# Designing a minibinder against a DUF4124 domain-containing protein from Methylophaga

The target is a DUF4124 domain-containing protein from Methylophaga.

Target sequence: MIRKLPLLIFCSIFSLSVSAGQLYRFPDENGVMTLSTTLPSAASQKGYDIIDAETMRLIERVPAALTEQELLEQAAKQKVEEEARIQAEEQAKQAEEARQAQQSYDKTLLITYRSEADLIRARDSDIAYRQEQIAMHQQKLPELKQYLYELQNEAAQRELSGAKVTANMQKRLDAAKEEIQVRQQAITELKAEITELQSKYQHDLERLNYLLKRKQ

Starting binder sequence: GVRVRYFELNDDEIDNRIRFFESRRPPRLRRFRFRFDDRRALALEIDRGGQRRQFVFLPNGVRVYDF

Structure prediction before any mutation:
Amino acid sequence: MIRKLPLLIFCSIFSLSVSAGQLYRFPDENGVMTLSTTLPSAASQKGYDIIDAETMRLIERVPAALTEQELLEQAAKQKVEEEARIQAEEQAKQAEEARQAQQSYDKTLLITYRSEADLIRARDSDIAYRQEQIAMHQQKLPELKQYLYELQNEAAQRELSGAKVTANMQKRLDAAKEEIQVRQQAITELKAEITELQSKYQHDLERLNYLLKRKQ
Amino acid sequence: GVRVRYFELNDDEIDNRIRFFESRRPPRLRRFRFRFDDRRALALEIDRGGQRRQFVFLPNGVRVYDF
Repeated sequence: MIRKLPLLIFCSIFSLSVSAGQLYRFPDENGVMTLSTTLPSAASQKGYDIIDAETMRLIERVPAALTEQELLEQAAKQKVEEEARIQAEEQAKQAEEARQAQQSYDKTLLITYRSEADLIRARDSDIAYRQEQIAMHQQKLPELKQYLYELQNEAAQRELSGAKVTANMQKRLDAAKEEIQVRQQAITELKAEITELQSKYQHDLERLNYLLKRKQ
Repeated sequence: GVRVRYFELNDDEIDNRIRFFESRRPPRLRRFRFRFDDRRALALEIDRGGQRRQFVFLPNGVRVYDF
């Protein structure tokens, strides 16, 4: 309990400690540097020095208390610093995710392809397959277009002679139009797939080449 | 002869590998499941006209068969 003695002993110690061995150095009302054993309230807010009374050396320089404007500036600076820290953390997280994605992609390439030649063969095979399908559609389209043209002329001749286009003829017209449209769309899609594959395989090849050369 | 390679993969790496093949849309990609040593396995088979390759996904890795 003695070490936790009440405020009375603390107040006594404080008074003796402040009086013994230390001086306060501060400018007075007129800007004149003053040494005193006591510290006026106004000087405590504006900054002061603590001096060793025996050696006259600076023990501590106590800065002025922050003004309300200085507190606001400090808070704004802290907010900017916190925002910068959050941004840096997000960038670091994104960089780590990108690094892991790159490692996974690299591993996938090395598992998938035994060599650059293996990759090239896969690329060429996948593209050639689609080129063959395009060629089949391209070969069939002129025949279908001629057939449709002939059906359209036959239907027109029947109407001009006062006859009706038959249900069977209308069905054939509709089927030919649909098949032409389907084949044209397939060609467009197959060409887009080839372009996409060429781009993806080119990226794969460049990366695989880099990975294989890095090991030697 | 059949060449066999083995690679250790975790679950995320297996999923990334399946997505890699889906993005390339190889012709004759087949996906099937079977039992291997009393364990479930998923396989992807790619057949490129006389070159067949199977990727057999096991709990901790992949075996690659080149036919």

Every structure and every binding outcome described here is computed; none has been measured.

## 1. N16F and A43V

The first step makes two changes to the starting design, which serves as the first running best. Asn16, on the binder's first helix, hydrogen-bonds to the target's Ser104. Ala43, on the third strand, has no steady contact with the target.

The variant with N16F and A43V probably binds much less strongly, so the starting design stays. The model does not settle on a reliable placement for this complex, and no new contacts can be read from it. One plausible factor is the loss of the polar asparagine that paired with Ser104.

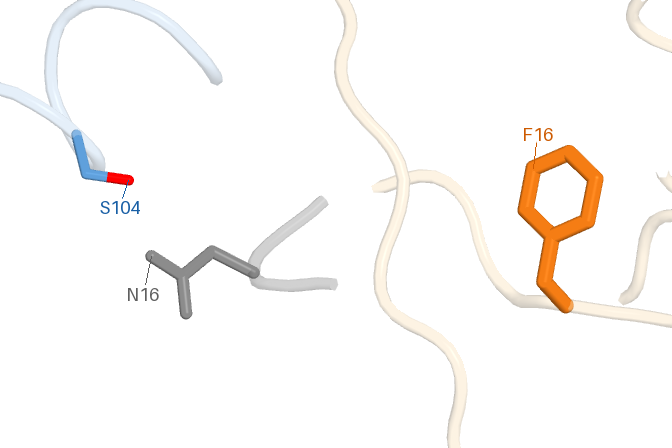
N16F modelled on the earlier design's pose, with the old side chain in gray, the new one in orange and the target's Ser104 in blue. Here and below, any dashes link polar atoms that lie close in one sampled model; the description keeps to bonds found in a majority of the models.

## 2. D12R and N16F

N16F returns, this time with D12R. Asp12 sits near the start of the same helix and has no steady target contact, while Asn16 still bonds to Ser104.

The predicted affinity of this variant, set against the running best, comes out far behind, and the starting design stays. Again the placement is unreliable. Both pairs tried so far contain N16F, but neither isolates it, so the blame cannot be assigned.

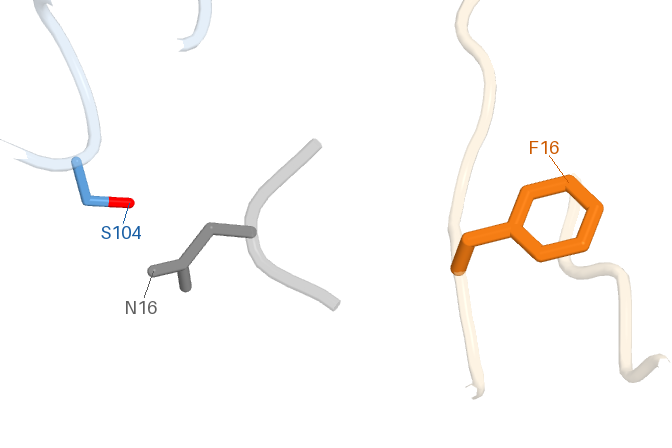
N16F modelled on the earlier design's pose, shown with the target's Ser104.

## 3. R17L, P27G and R48F

Three changes go into the starting design. Arg17, on the first helix, packs against the target's Ile111. Pro27, in the loop after that helix, packs against Asp126 and Tyr129. Arg48, in a later loop, lies along Ala122 and Ser125 and forms a salt bridge with Asp126.

Engineered together into the running best, the three are predicted to tighten binding to the target, and the triple variant becomes the new running best. Leu17 now packs on Thr108 and Phe48 on Tyr113 and Ala122, while Gly27 keeps only a light touch on Tyr129. Elsewhere, the binder's Phe20 gains Thr112, Phe55 gains Ile111, and Arg28 hydrogen-bonds to Ser125. Likely, nonpolar side chains suit this largely nonpolar surface better than the arginines did, though the three changes are not separated.

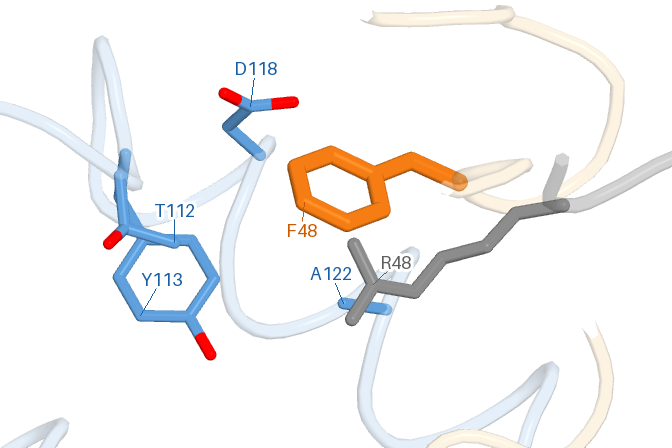
R48F with the old binder laid onto the new pose, near the target's Thr112, Tyr113, Asp118 and Ala122.

## 4. P26Y and V64Y

Pro26 sits in the loop after the first helix without a steady target contact. Val64, on the last strand, only grazes the target's Ile111. Both become tyrosine.

It is binding to the target that is predicted here, and the variant is expected to bind far less strongly than the running best, which is kept. Tyr26 does gain a hydrogen bond to the target's Tyr113, and the binder's Asp66 a salt bridge with Arg114. But Arg53 loses its bond to the backbone of Thr112 and now lies near the like-charged Arg121, and Phe55 loses its packing on Thr112. The new bulk may have disturbed these neighboring contacts.

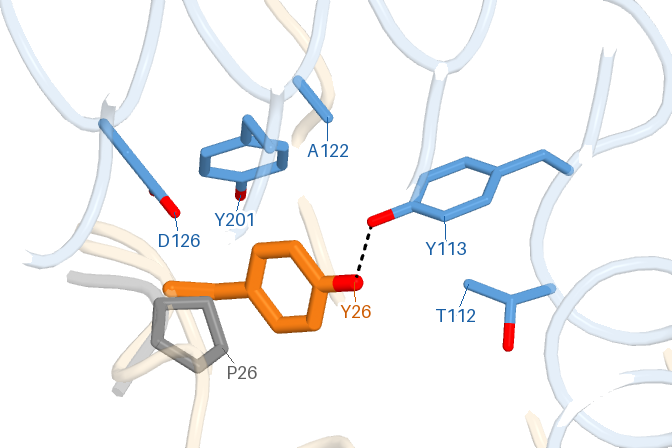
P26Y beside the target's Thr112, Tyr113, Ala122, Asp126 and Tyr201.

## 5. F20L and F48Y

Phe20, on the first helix, is packed among the target's Thr108, Leu109, Thr112, Tyr113 and Asp204. Phe48 packs on Tyr113 and Ala122.

The F20L and F48Y variant probably binds much less strongly, and the running best stands. Leu20 keeps only Thr108, and Tyr48 only Ala122. The binder's Arg24 also comes away from Lys200, and Phe55 from Thr112. The smaller leucine probably fills less of the space that Phe20 occupied, though F48Y may share the cost.

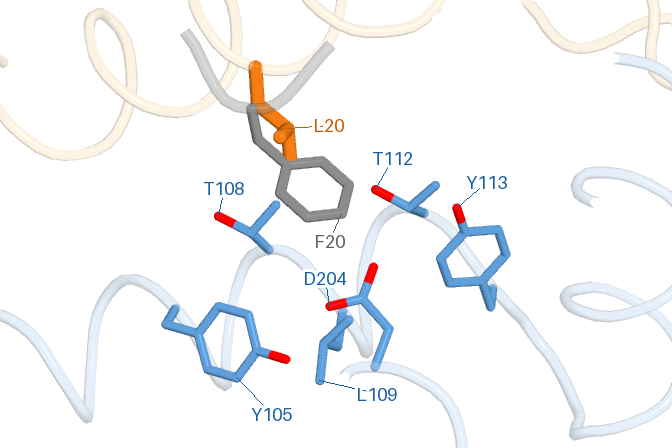
F20L beside the target's Tyr105, Thr108, Leu109, Thr112, Tyr113 and Asp204.

## 6. G27D and D66A

Gly27 lightly touches the target's Tyr129, and Asp66, on the last strand, lightly touches Arg114. One position gains a negative charge and the other loses one.

Set against the running best, this variant's predicted affinity comes out far behind, and it is not carried forward. Yet Asp27 packs on Tyr129 and forms a salt bridge with the target's Arg130, and the binder's Arg5 gains a bond to the backbone of Leu110. Only Ala66 loses its touch. These contacts do not explain so large a drop.

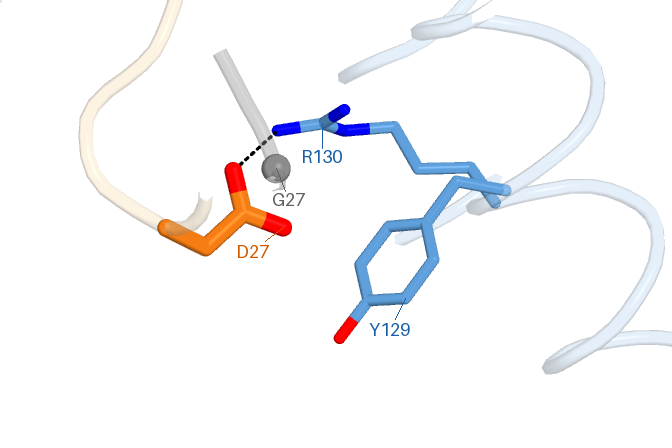
G27D beside the target's Tyr129 and Arg130.

## 7. F7M, L9I and D66G

Phe7, on the first strand, packs on the target's Ile111. Leu9, just beyond it, packs on Lys107 and Ile111. Asp66 again makes its light contact with Arg114.

Engineered into the running best, this trio is predicted to loosen binding to the target severely, so the running best remains. Met7 reaches both Lys107 and Ile111, but Ile9 only skims them, and Gly66 touches nothing steadily. Phe48 loses Tyr113, while Val62 gains Ile111 and the backbone of Gly49 bonds to Ser125. Weaker packing at position 9 may contribute, but the mix of gains and losses leaves the cause open.

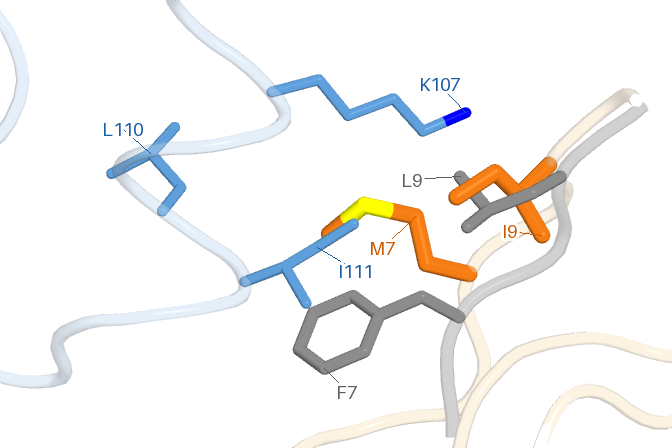
F7M and L9I beside the target's Lys107, Leu110 and Ile111.

## 8. N16F and L44F

N16F is tried on the current background, where positions 17, 27 and 48 already differ from the start. Asn16 still hydrogen-bonds to the target's Ser104. Its partner, L44F, lies on the third strand, away from steady target contact.

It is again binding to the target that is predicted, and this variant is expected to bind more strongly than the running best. Both changes are carried forward. Phe16 packs across Ser104, Tyr105 and Thr108, while Phe44 still has no steady contact. The backbone of Gly27 now bonds to Asp126 and Tyr201, although Glu8 loses its backbone bond to Lys107 and Phe20 its packing on Thr112 and Tyr113. The broad aromatic contact at position 16 plausibly helps. Why N16F fares differently here than in the first two steps is unresolved, since both background and partner have changed.

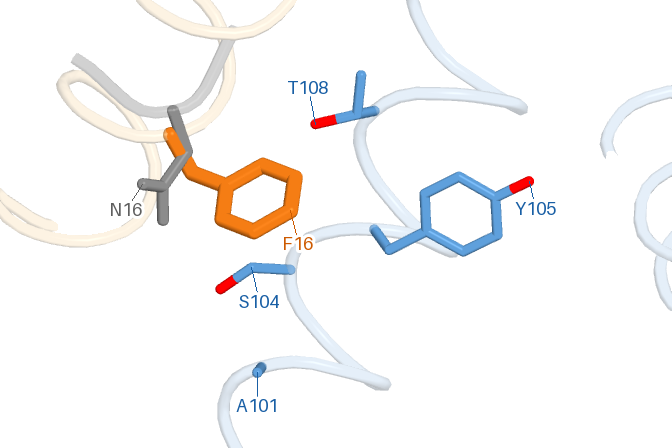
N16F beside the target's Ala101, Ser104, Tyr105 and Thr108.

## 9. L17N and F21Y

Leu17 packs on the target's Thr108 and Ile111. Phe21, next to Phe20 on the helix, packs on Thr112. Both changes add polarity.

The L17N and F21Y variant probably binds much less strongly, and the running best is unchanged. No dependable placement emerges, so the new contacts are unknown. A polar asparagine in place of leucine beside Ile111 is a likely liability.

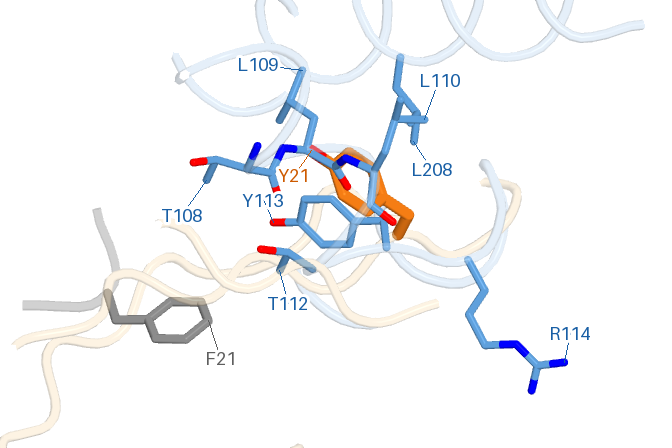
F21Y modelled on the earlier design's pose, near the target's Thr108, Leu109, Leu110, Thr112, Tyr113, Arg114 and Leu208.

## 10. R28L and D66G

Arg28, in the loop after the first helix, skims the target's Ser125, Asp126 and Tyr129. Asp66 still brushes Arg114.

The affinity of this variant, set against the running best, is predicted to come out behind, plainly but not drastically. It is set aside. Leu28 packs on Asp126 and Tyr129, Arg24 gains Tyr201, and the binder's Phe67 gains Arg114. In exchange, Arg5 loses its packing on Arg114 and the backbone of Gly27 its bond to Asp126. Leucine also lacks the positive charge that suits a neighbor like Asp126, which may matter here.

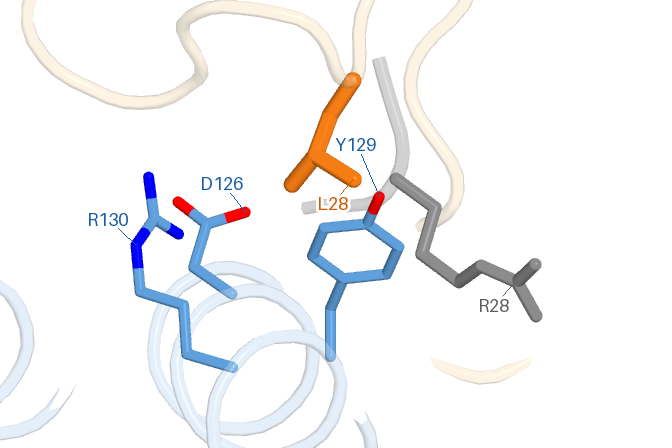
R28L with the old binder laid onto the new pose, near the target's Asp126, Tyr129 and Arg130.

## 11. E13W, F20T and F21T

All three positions lie on the first helix. Glu13 packs on the target's Lys107 and forms a salt bridge with it, Phe20 packs on Thr108, and Phe21 on Thr112.

Engineered into the running best, these mutations are predicted to loosen binding to the target severely, and they are dropped. The modelled placement is not trustworthy enough to read contacts. The variant gives up a charge opposite a lysine and two aromatic rings at once, a combination likely to be costly.

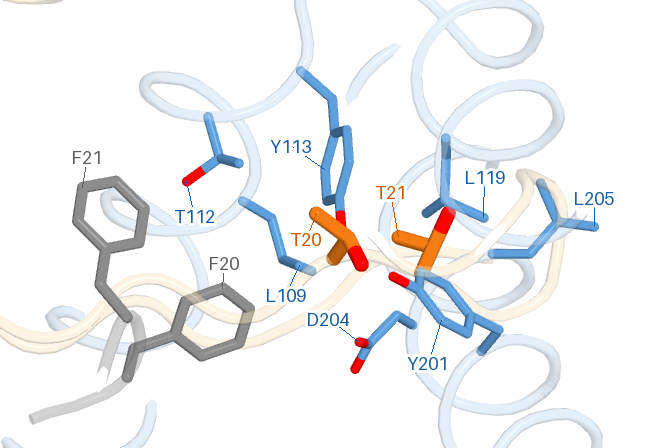
F20T and F21T modelled on the earlier design's pose, near the target's Leu109, Thr112, Tyr113, Leu119, Tyr201, Asp204 and Leu205.

## 12. F16D and F48R

Phe16 packs on the target's Ser104, Tyr105 and Thr108, and Phe48 on Tyr113, Asp118 and Ala122. Both aromatic residues are exchanged for charged ones.

For binding to the target, the prediction is that this variant binds about as strongly as the running best, which is retained. Asp16 hydrogen-bonds to Ser104. Arg48 packs on Ala122 and Ser125 and forms a salt bridge with Asp126. These polar contacts seem to make up for the lost packing, so both sites may accept more than one chemistry.

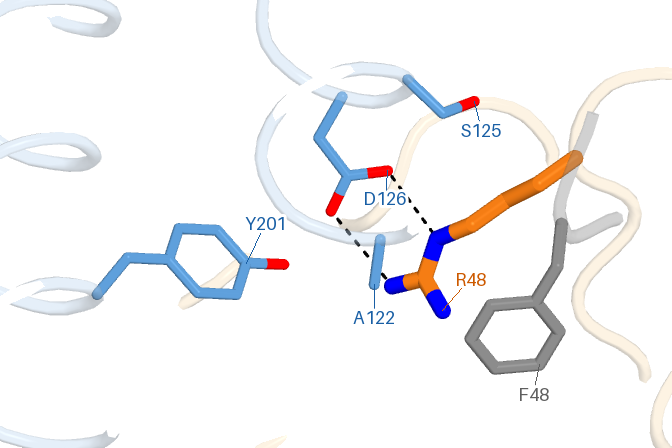
F48R with the old binder laid onto the new pose, near the target's Ala122, Ser125, Asp126 and Tyr201.

## 13. F20V and D47N

Phe20 packs on the target's Thr108. Asp47, at the end of the third strand, only brushes Ser125.

The F20V and D47N variant probably binds much less strongly, and the running best stays. Val20 still packs on Thr108 and Asn47 still brushes Ser125, but Phe21 loses Thr112 and the backbone of Gly27 its bond to Tyr201. Valine's smaller size may support the helix's surroundings less well.

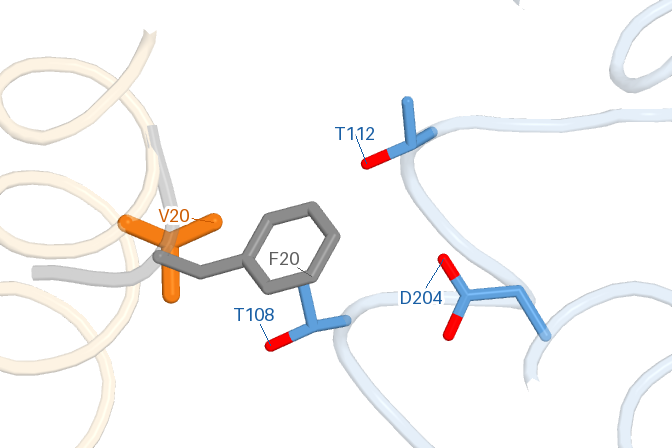
F20V beside the target's Thr108, Thr112 and Asp204.

## 14. E13Q and V62K

Glu13 holds its salt bridge with the target's Lys107, and Val62, on the last strand, packs on Ile111.

The predicted affinity, set against the running best, comes out far behind, and neither change is kept. The pose is too uncertain to yield contacts. Glutamine is close to glutamate in size but uncharged, so it cannot form that salt bridge; a lysine beside Ile111 may add to the loss.

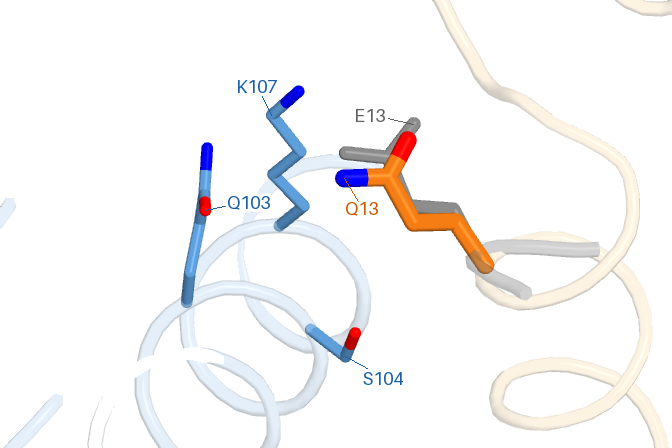
E13Q beside the target's Gln103, Ser104 and Lys107.

## 15. L17K and G27W

Leu17 packs on the target's Thr108 and Ile111, while the backbone of Gly27 bonds to Asp126 and Tyr201.

Engineered into the running best, this pair is predicted to loosen binding to the target severely, and the running best holds. There is no reliable placement to inspect. Charge at position 17 and bulk at position 27 are both plausible problems, and the pair does not separate them.

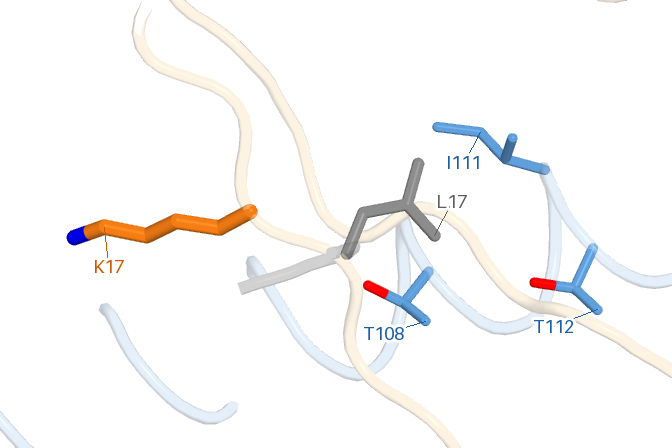
L17K modelled on the earlier design's pose, near the target's Thr108, Ile111 and Thr112.

## 16. E13R and R53F

Glu13 pairs with the target's Lys107. Arg53, on the fourth strand, bonds to the backbone of Thr112, forms a salt bridge with Asp118 and packs on Arg114 despite the like charge.

In predicted binding to the target, the variant comes out far weaker than the running best, which is kept. Its placement cannot be trusted in detail. Arg13 would set positive against positive at Lys107, and Phe53 cannot form a salt bridge with Asp118, so both changes probably hurt.

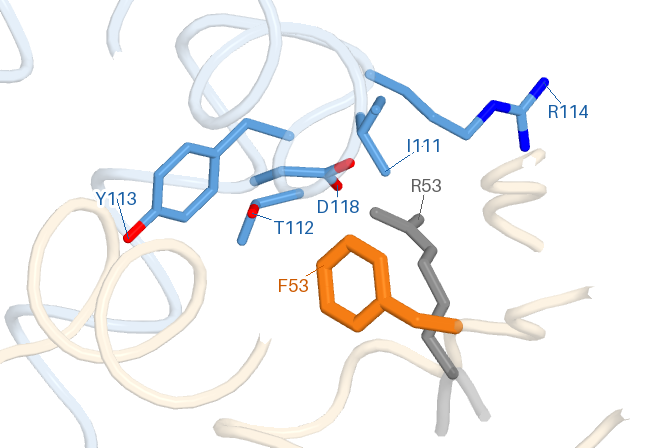
R53F modelled on the earlier design's pose, near the target's Ile111, Thr112, Tyr113, Arg114 and Asp118.

## 17. E13A and F21S

Glu13, with its salt bridge to the target's Lys107, becomes a small neutral residue. Phe21, packed on Thr112, becomes a small polar one.

The E13A and F21S variant probably binds much less strongly, and it is not adopted. Once more the model gives no firm placement. Losing the charge at one site and the aromatic ring at the other fits the prediction, without showing which matters more.

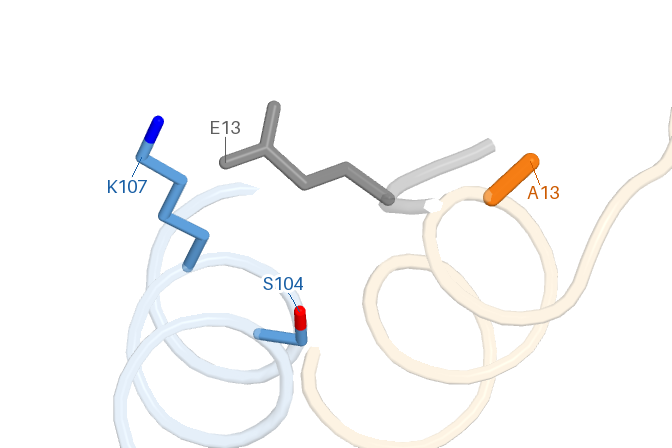
E13A modelled on the earlier design's pose, near the target's Ser104 and Lys107.

## 18. I14R and A41F

Ile14, on the first helix, and Ala41, on the third strand, both lack steady contact with the target.

The affinity of this variant, set against the running best, is predicted to come out ahead, and both changes are adopted. Neither new residue touches the target steadily. Elsewhere, the backbone of Glu8 regains its bond to Lys107, while Leu9 loses its packing on Ile111. The contacts do not clearly account for the gain; an effect on the binder itself is possible but not shown.

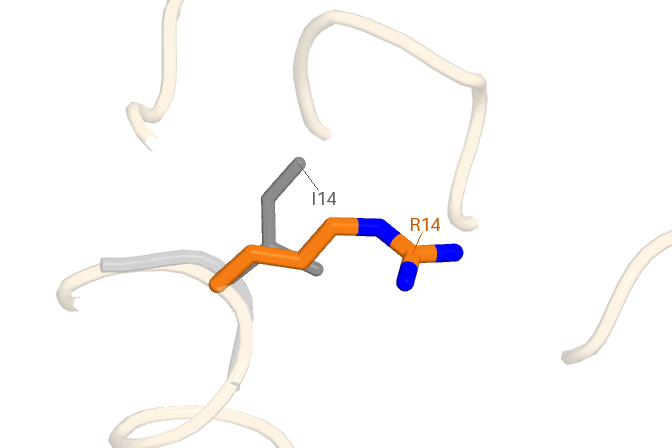
I14R on the binder, with no target residue close enough to be drawn.

## The final design

The overall best is the variant from this last step. It is predicted to bind far more strongly than the starting design, and it carries I14R, N16F, R17L, P27G, A41F, L44F and R48F.

Final binder sequence: GVRVRYFELNDDERDFLIRFFESRRPGRLRRFRFRFDDRRFLAFEIDFGGQRRQFVFLPNGVRVYDF

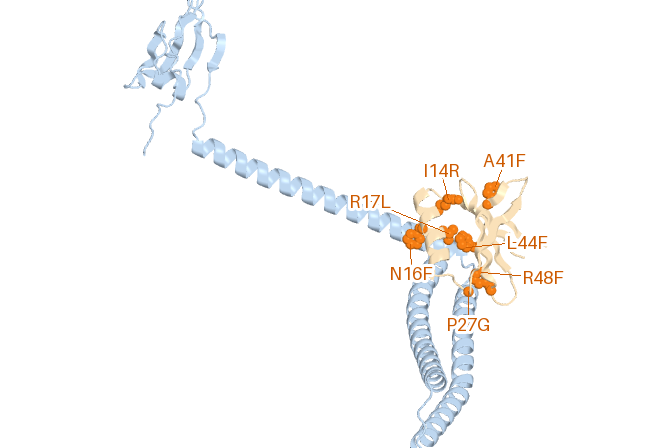
The whole final complex, with the target in pale blue, the binder in pale orange and the side chains that differ from the start as orange spheres.

## What this target wants from a binder

The predictions favor a first helix that combines one negative charge with a nonpolar face. Position 13 calls for glutamate opposite the target's Lys107: tryptophan, glutamine, arginine and alanine all fare far worse, though always with other changes. Position 17 favors leucine near Thr108 and Ile111, with asparagine and lysine best avoided. Positions 20 and 21 favor phenylalanine; every replacement tried there, including leucine at 20 and tyrosine at 21, belongs to a much weaker variant.

Positions 16 and 48 are more tolerant. Phenylalanine serves at both in the final design, yet aspartate at 16 together with arginine at 48 is predicted to do about as well. In the loop, glycine at 27 is a sensible choice, since aspartate and tryptophan both appear in much weaker variants, and Arg28 is better kept than exchanged for leucine.

On the strands, Arg53 is worth keeping for Thr112 and Asp118, and Phe7, Phe55 and Val62 for the nonpolar contact around Ile111. Removing Asp66 never coincides with a gain, though its own contact is slight. These lessons come mostly from combined changes, so each is best treated as a hypothesis to test one residue at a time. The last step adds a caution: residues that never touch the target may still shift the prediction.